A nanobody at the polar surface of a bacterial ACT domain-containing protein

A surface that mixes charges, small polar side chains and scattered hydrophobic groups poses a problem of compensation. Each polar group that a partner covers gives up water and needs a replacement, while each nonpolar patch needs a side chain of matching shape. The target here, a bacterial ACT domain-containing protein, presents such a surface across strands, loops and neighboring helices. The binder is a nanobody, examined as a ranked series of variants.

Target sequence: MDFTIQRQLSIAIENKPGRLAAIGRLMAGCGVNIKDICVVDNVEQGMIRLITSDPAACKAQLASEGHVALEADVIVLILKDRPGQLEAVGSALNQAGINIDYAYGSEDAREEELRLIIKVSNLKKAAEVLSSLEA

Starting nanobody: QVQLQESGGGLVQPGGSLRLSCAASGFTFSDYHMYWVRQAPEKGLEWVSTIIDDGDSKYYKDSVKGRFTVSRDNAKNTLYLQMNSLKPEDAAQYYCAAPADYQYDDSYYRGQGTQVTVSS

Backbone model:
Amino acid sequence: MDFTIQRQLSIAIENKPGRLAAIGRLMAGCGVNIKDICVVDNVEQGMIRLITSDPAACKAQLASEGHVALEADVIVLILKDRPGQLEAVGSALNQAGINIDYAYGSEDAREEELRLIIKVSNLKKAAEVLSSLEA
Amino acid sequence: QVQLQESGGGLVQPGGSLRLSCAASGFTFSDYHMYWVRQAPEKGLEWVSTIIDDGDSKYYKDSVKGRFTVSRDNAKNTLYLQMNSLKPEDAAQYYCAAPADYQYDDSYYRGQGTQVTVSS
């Protein structure tokens, strides 16, 4: 199964209106495209997770504006619009003893595909498992 | 301006070896995971290998494990792919990429590629 490893940025957000828009303006100002975004639970303390076209430039721009971004390497999968692909990924990782810490995704309607981002407990082992999994 | 330039392709017999190189400029190479992808005629892009920015973590498509070795020299801004025991199925245009999403859009940083031909 084909995948990429992308550097995700995570930024703590305050519970204030307009914070997401401010971060969007920073990304636009440095010419960085946001490929994926996840805003994690605003019932408690929130976090924004970003996959961008240039994570190093994005991190530097955020730091220049006083935002400390944490980096993590995440697996990005493109799943075809077919039943059972998500179950196959989940079962393979589970059988290898790998926890999924979190996942988020988006649909690409043009390609009839799901773009799935997963953070796992053991990236190297997860990549080995996925590389041998049939699409 | 970001540039990636692949080289080292050519014609080999089955079982032969090639070493591909990718020269990078215009960005801080050591900050990025690097990818090898390939495309056979009339086929889509296929992931081959990933090397993490630290250079020690390496991942391979199952069909090339044990035959291909990815490496990087961050001091020289160069990515390598050592290809051994080449098979006809490995014949393709090979590209280096960073930060690649080869399935979803053109990576902002992908070269022109280098051709690998395997013929008996």

Every structure and every effect described here comes from computer prediction rather than measurement. Residues are numbered sequentially along each chain, not by an antibody scheme. Each design makes a substitution in the incumbent, the best nanobody so far, and is compared with it.

Design 1. A100->F, in CDR3, is predicted to destabilize the complex. The binder's alanine hydrogen bonds through its backbone to Q6 on a target strand. Phenylalanine retains those backbone atoms and adds a large ring, but the variant cannot be placed reliably on the target. The contacts do not explain why the ring is unfavorable in this sequence, and the starting nanobody remains the incumbent.

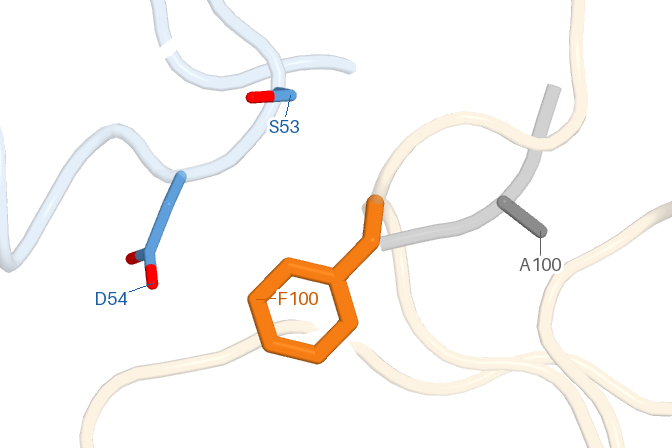
A100->F laid onto the earlier pose near target S53 and D54, with the old side chain gray, the new one orange and target residues blue. Here and below, any dashes link polar atoms that lie close in one sampled model; the description keeps to bonds found in a majority of the models.

Design 2. Y59->L, in CDR2, ranks lower. The binder's tyrosine lies against target I5 on a strand and target K124 and A127 on a helix, spanning two structural elements. No dependable arrangement emerges for the leucine variant. Leucine is hydrophobic but shorter, branched and without a hydroxyl, which suggests that nonpolar character alone is insufficient here.

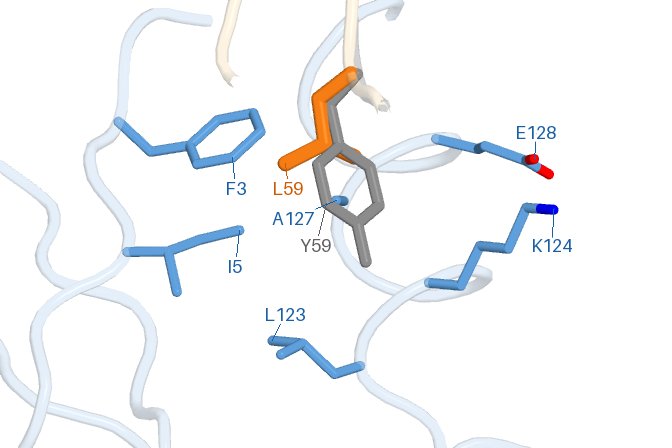
Y59->L laid onto the earlier pose, with target F3, I5, L123, K124, A127 and E128.

Design 3. Y59->Q gives what is expected to be a weaker binder. Glutamine offers a flexible chain and a polar tip, but no broad ring to lay across target I5, K124 and A127. Its own contacts are uncertain. Taken with leucine, it suggests that the position benefits from tyrosine's combination of shape and polarity, and binder Y59 stays.

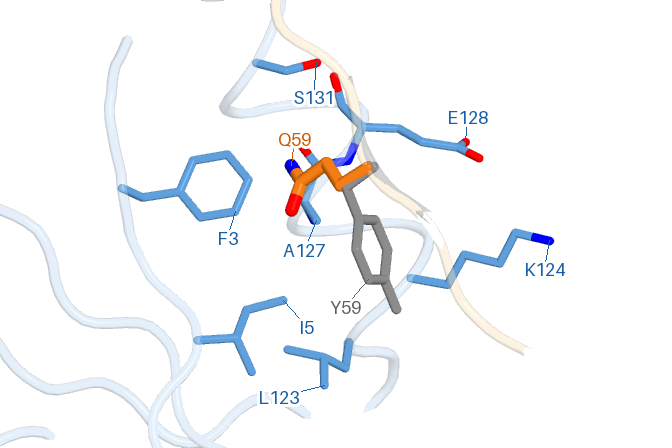
Y59->Q superimposed on the earlier pose, among target residues including I5, K124, A127 and S131.

Design 4. With Y35->I, in CDR1, the nanobody ranks lower. The tyrosine rests on target T4 and hydrogen bonds to the backbone of target I5. An isoleucine side chain has less reach and cannot form such a bond. The variant's placement is unresolved, but leaving a backbone group of the target without its partner is a plausible cost.

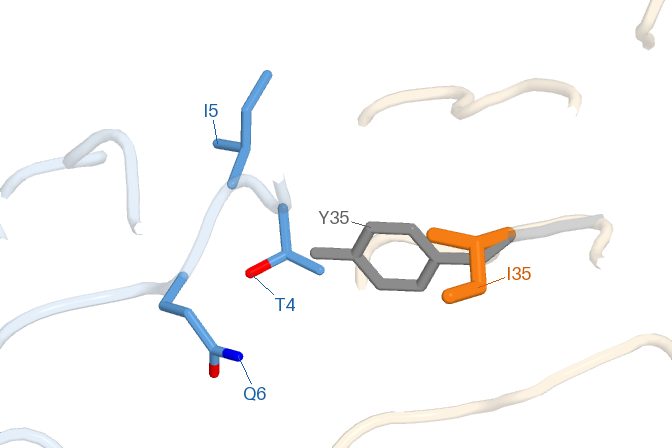
Y35->I laid onto the earlier pose beside target T4, I5 and Q6.

Design 5. D53->N, in CDR2, is predicted to destabilize the complex. The binder's aspartate forms a salt bridge with target R7, farther along the strand that carries T4 and I5. Asparagine has nearly the same size and shape but no charge. Lost electrostatic attraction is therefore the likely cause, although there is no trustworthy structure of the variant complex to confirm it.

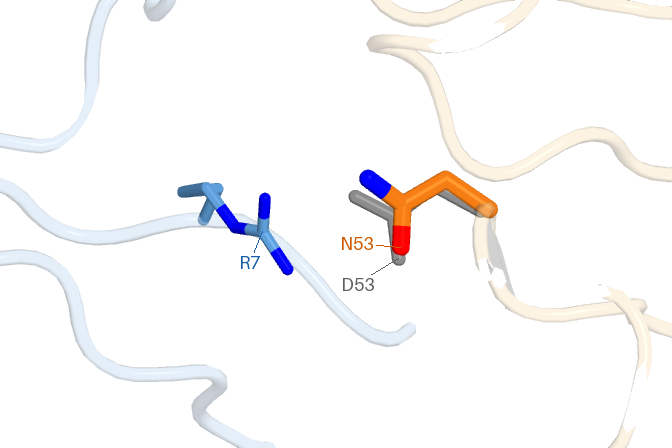
D53->N superimposed on the earlier pose beside target R7.

Design 6. The T50->E variant, altered in CDR2, is expected to be a weaker binder. The threonine only grazes target I5, so there is little direct contact to lose. The position of the glutamate is uncertain, but a longer, charged side chain beside a hydrophobic residue could be crowded or poorly solvated. The threonine is retained.

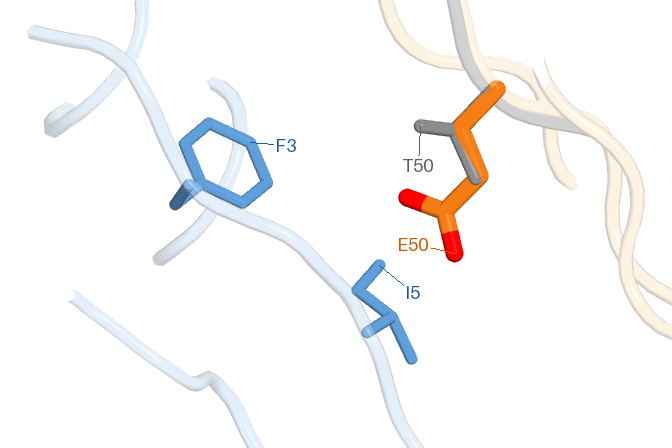
T50->E laid onto the earlier pose near target F3 and I5.

Design 7. Y102->N, in CDR3, ranks lower than the incumbent, which is still the starting nanobody. The tyrosine hydrogen bonds to target D2 and lies against target T4, near the beginning of that chain. The variant has no well-defined docking geometry. Asparagine can also form hydrogen bonds, but it is probably too short to supply both the polar contact and the packing surface.

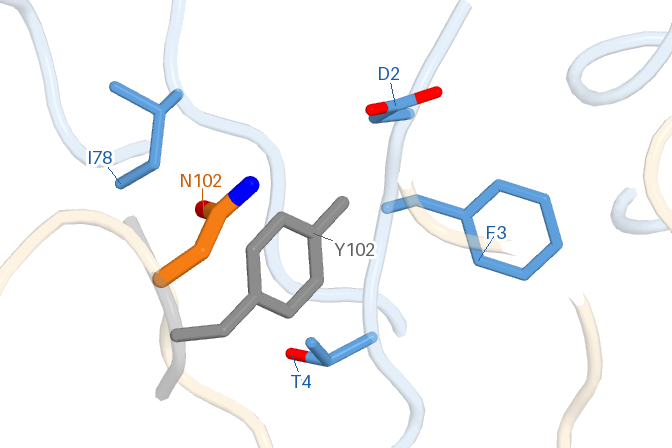
Y102->N with target D2, F3, T4 and I78.

Design 8. Y108->R, in CDR3, is predicted to stabilize the complex and is carried forward. The tyrosine leans on target S53, whereas the arginine hydrogen bonds to the backbone of target G31 in another loop. A long side chain tipped with donors is well suited to reaching a backbone carbonyl. Elsewhere, binder Y109 gains contact with target D54, binder D31 leaves target A56, and binder W47 loses both its backbone hydrogen bond to target D2 and its contact with target S131. The benefit may thus reflect a wider adjustment as well as the new bond.

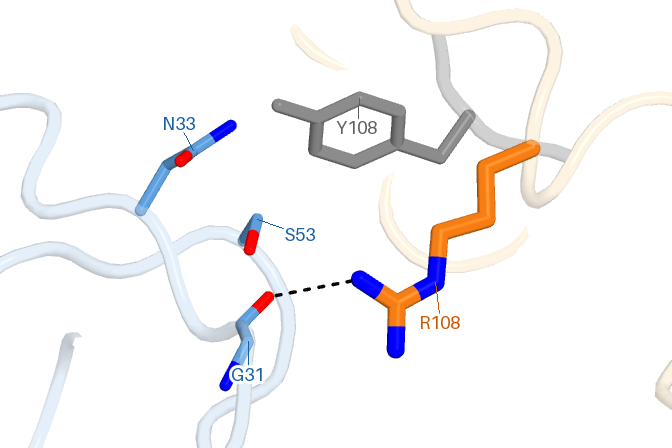
Y108->R with target G31, N33 and S53.

Design 9. D101->W, in CDR3, ranks lower than the new incumbent. There the binder's aspartate sits against target K35 and forms salt bridges with both that lysine and target R115. Tryptophan replaces a compact anion with a bulky neutral ring, and its placement is unreliable. Aromatic rings can associate with cations, but that apparently does not compensate for the carboxylate here.

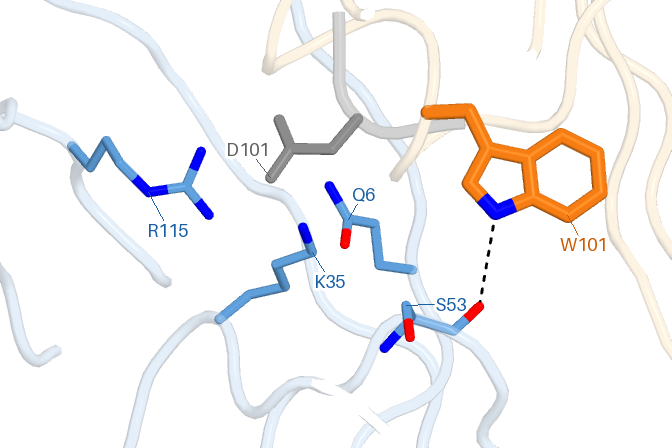
D101->W with target Q6, K35, S53 and R115.

Design 10. D101->Q is expected to make a far weaker binder. Glutamine is polar and much smaller than tryptophan, yet it too is unable to form salt bridges with target K35 and R115. The shared loss of charge suggests that this basic patch favors an anion, and binder D101 stays. With neither variant convincingly docked, the contacts cannot say why glutamine fares worse.

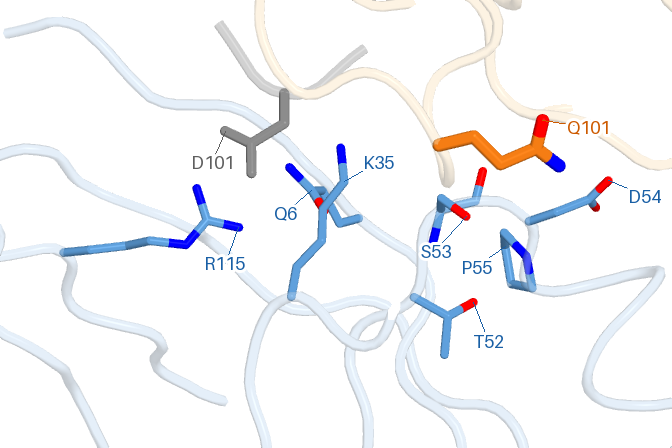
D101->Q laid onto the earlier pose, among target residues including Q6, K35, S53 and R115.

Design 11. I52->T, in CDR2, is predicted to destabilize the complex severely. The binder's isoleucine meets target I5 in a simple hydrophobic contact. Threonine preserves the branching but removes nonpolar surface and introduces a hydroxyl, probably a poor match for that neighbor. The variant's geometry is uncertain, and this contact alone does not clearly account for so large a penalty.

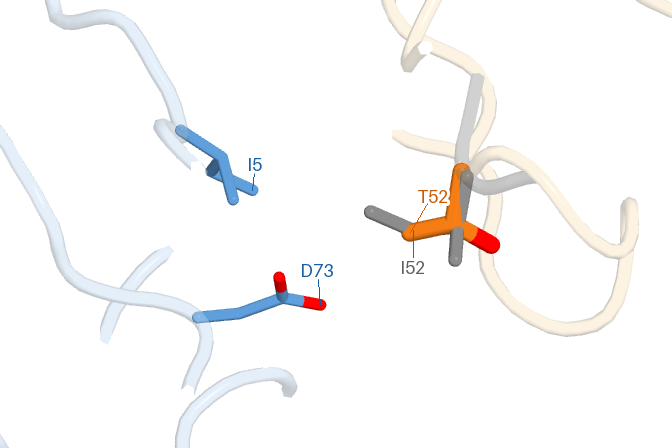
I52->T with target I5 and D73.

Design 12. P99->N, in CDR3, ranks higher and joins R108 in the incumbent. The proline touches target S53 and P55. Asparagine gives up the latter contact, stays against target S53 and adds a hydrogen bond to its backbone. The gain plausibly comes from satisfying a polar group on this target loop, although release of proline's constraint on the binder backbone may also contribute.

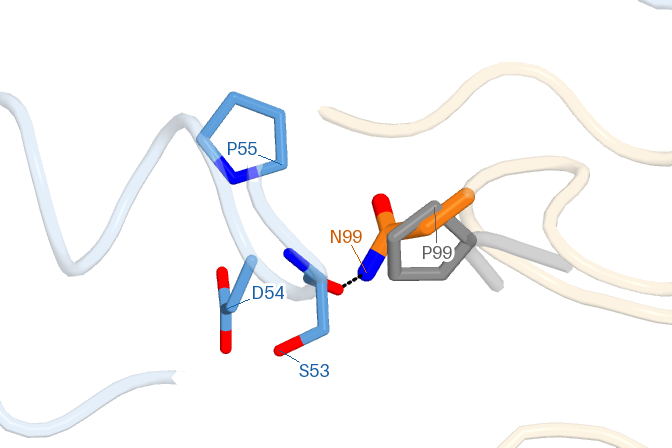
P99->N with target S53, D54 and P55.

Design 13. Q103->Y, in CDR3, leaves the ranking essentially unchanged. The glutamine contacts target T4 and I78, while the tyrosine keeps only I78. Elsewhere, binder N99 picks up target P55, and binder R108 recovers a bond to the backbone of target G31 that the incumbent's model lacks. These gains and losses may offset one another, and the incumbent keeps Q103.

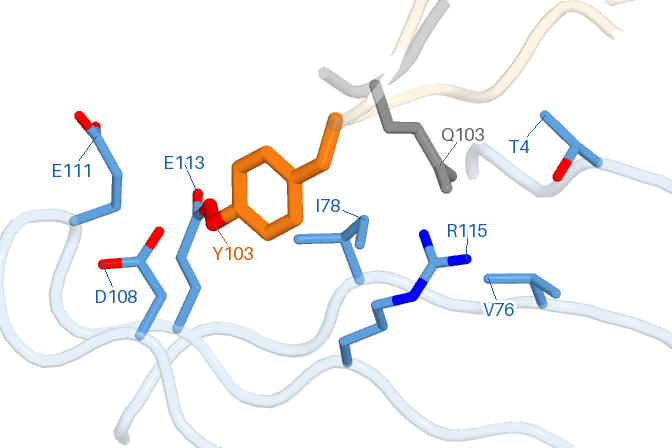
Q103->Y among target residues including T4, V76, I78 and R115.

Design 14. D53->N, now in a nanobody carrying N99 and R108, is again expected to give a weaker binder. This time the new contact is defined: asparagine hydrogen bonds to target R7 where aspartate forms a salt bridge. Binder I52 also gains contact with target I5, without rescuing the design. Since the partner is the same, the comparison supports the inference that the charge itself matters.

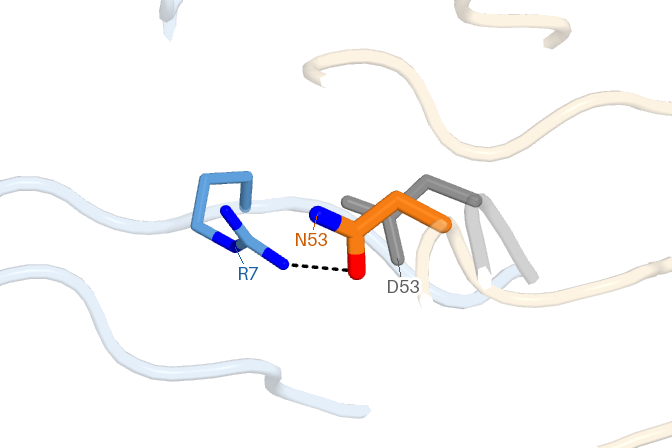
D53->N beside target R7.

Design 15. A100->F, made in the same incumbent, ranks far higher and is carried forward. Phenylalanine preserves the backbone hydrogen bond to target Q6 and adds packing against target T4, while binder Q103 gains contact with target R115. The ring probably covers strand surface that alanine cannot reach. The identical substitution ranks lower in design 1, so its value depends on the rest of CDR3. Binder N99 and R108 both distinguish the two backgrounds. Removal of the adjacent proline may let the loop accommodate the ring, but no variant separates their roles.

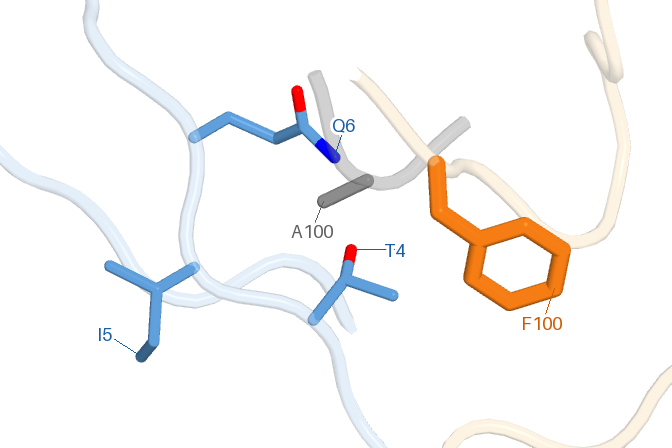
A100->F with target T4, I5 and Q6.

Design 16. Y32->Q, in CDR1, is predicted to destabilize the complex. Glutamine preserves the hydrogen bond to target D54 but loses the ring's packing against target D54 and A56, and binder Y109 loses its own bond to that aspartate. New hydrogen bonds from binder N99 to target K35 and from binder Y104 to that lysine's backbone do not make up the difference, nor does packing of N99 against target S53. The aromatic surface seems to matter, and binder Y32 is kept.

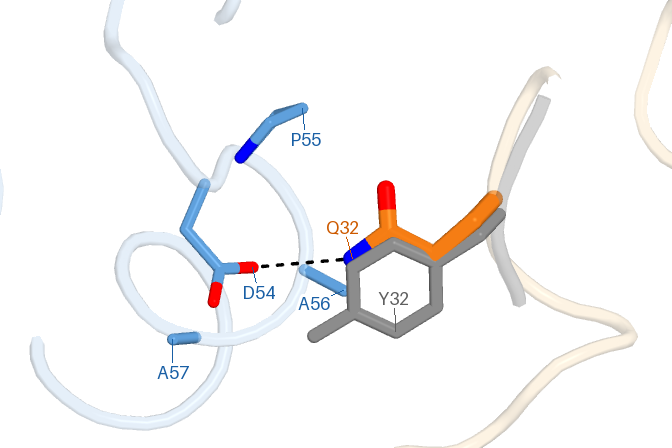
Y32->Q with target D54, P55, A56 and A57.

Design 17. Y59->F, in CDR2, ranks lower and is set aside. Phenylalanine retains the tyrosine's contacts with target I5, L123 and A127 and even adds target K124. Only the hydroxyl is removed, and it has no identified hydrogen bond to the target, so the contacts leave the result unexplained. An effect on solvation or on the binder's own structure is possible.

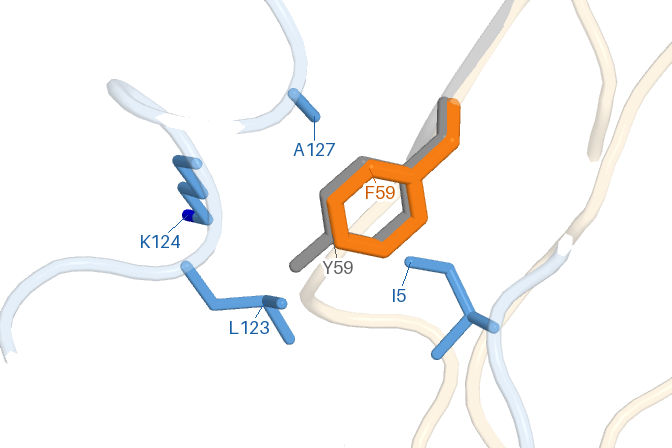
Y59->F with target I5, L123, K124 and A127.

The best of the series is design 15, which carries P99->N + A100->F + Y108->R, all in CDR3. Its interface is modelled with confidence, and it is expected to be a far stronger binder than the starting nanobody.

Its sequence: QVQLQESGGGLVQPGGSLRLSCAASGFTFSDYHMYWVRQAPEKGLEWVSTIIDDGDSKYYKDSVKGRFTVSRDNAKNTLYLQMNSLKPEDAAQYYCAANFDYQYDDSRYRGQGTQVTVSS

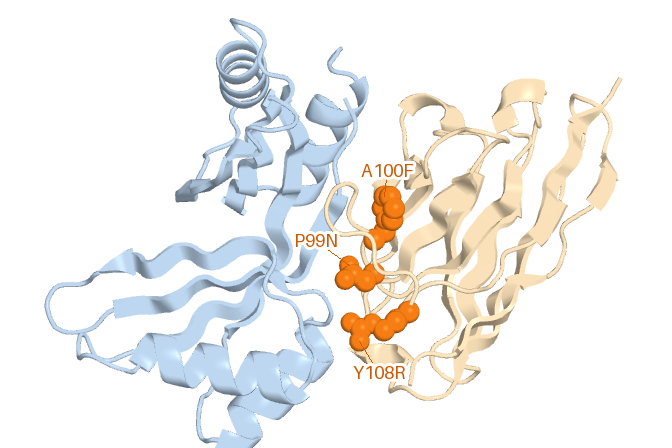
The whole final complex, with the target pale blue, the binder pale orange and the side chains of P99->N + A100->F + Y108->R as orange spheres.

For this target, the predictions favor a binder that follows the strand from T4 to R7 and matches the nearby charges. Aspartate is preferred at binder position 53, facing target R7, and at position 101, facing target K35 and R115. Binder Y35 and the backbone of binder F100 supply hydrogen bonds along the strand. Binder H33 also bonds to target R7 and D73, and binder K61 pairs with target D2, though neither position is varied.

Around these polar contacts, the predictions favor tyrosines at binder position 32 against target D54 and A56, at 59 between target I5 and the helix, and at 102 against target D2 and T4. They also favor hydrophobic isoleucine at binder position 52 and arginine at 108, although neither has a direct contact in the final model. In CDR3, asparagine at 99 engages the backbone of target S53, and phenylalanine at 100 is favored with binder N99 and R108 in place. The changes to avoid are neutralizing either aspartate, trimming these tyrosines or binder Y35, placing a carboxylate at binder position 50 or a small polar residue at 52, and adding the ring at 100 without regard to the surrounding loop.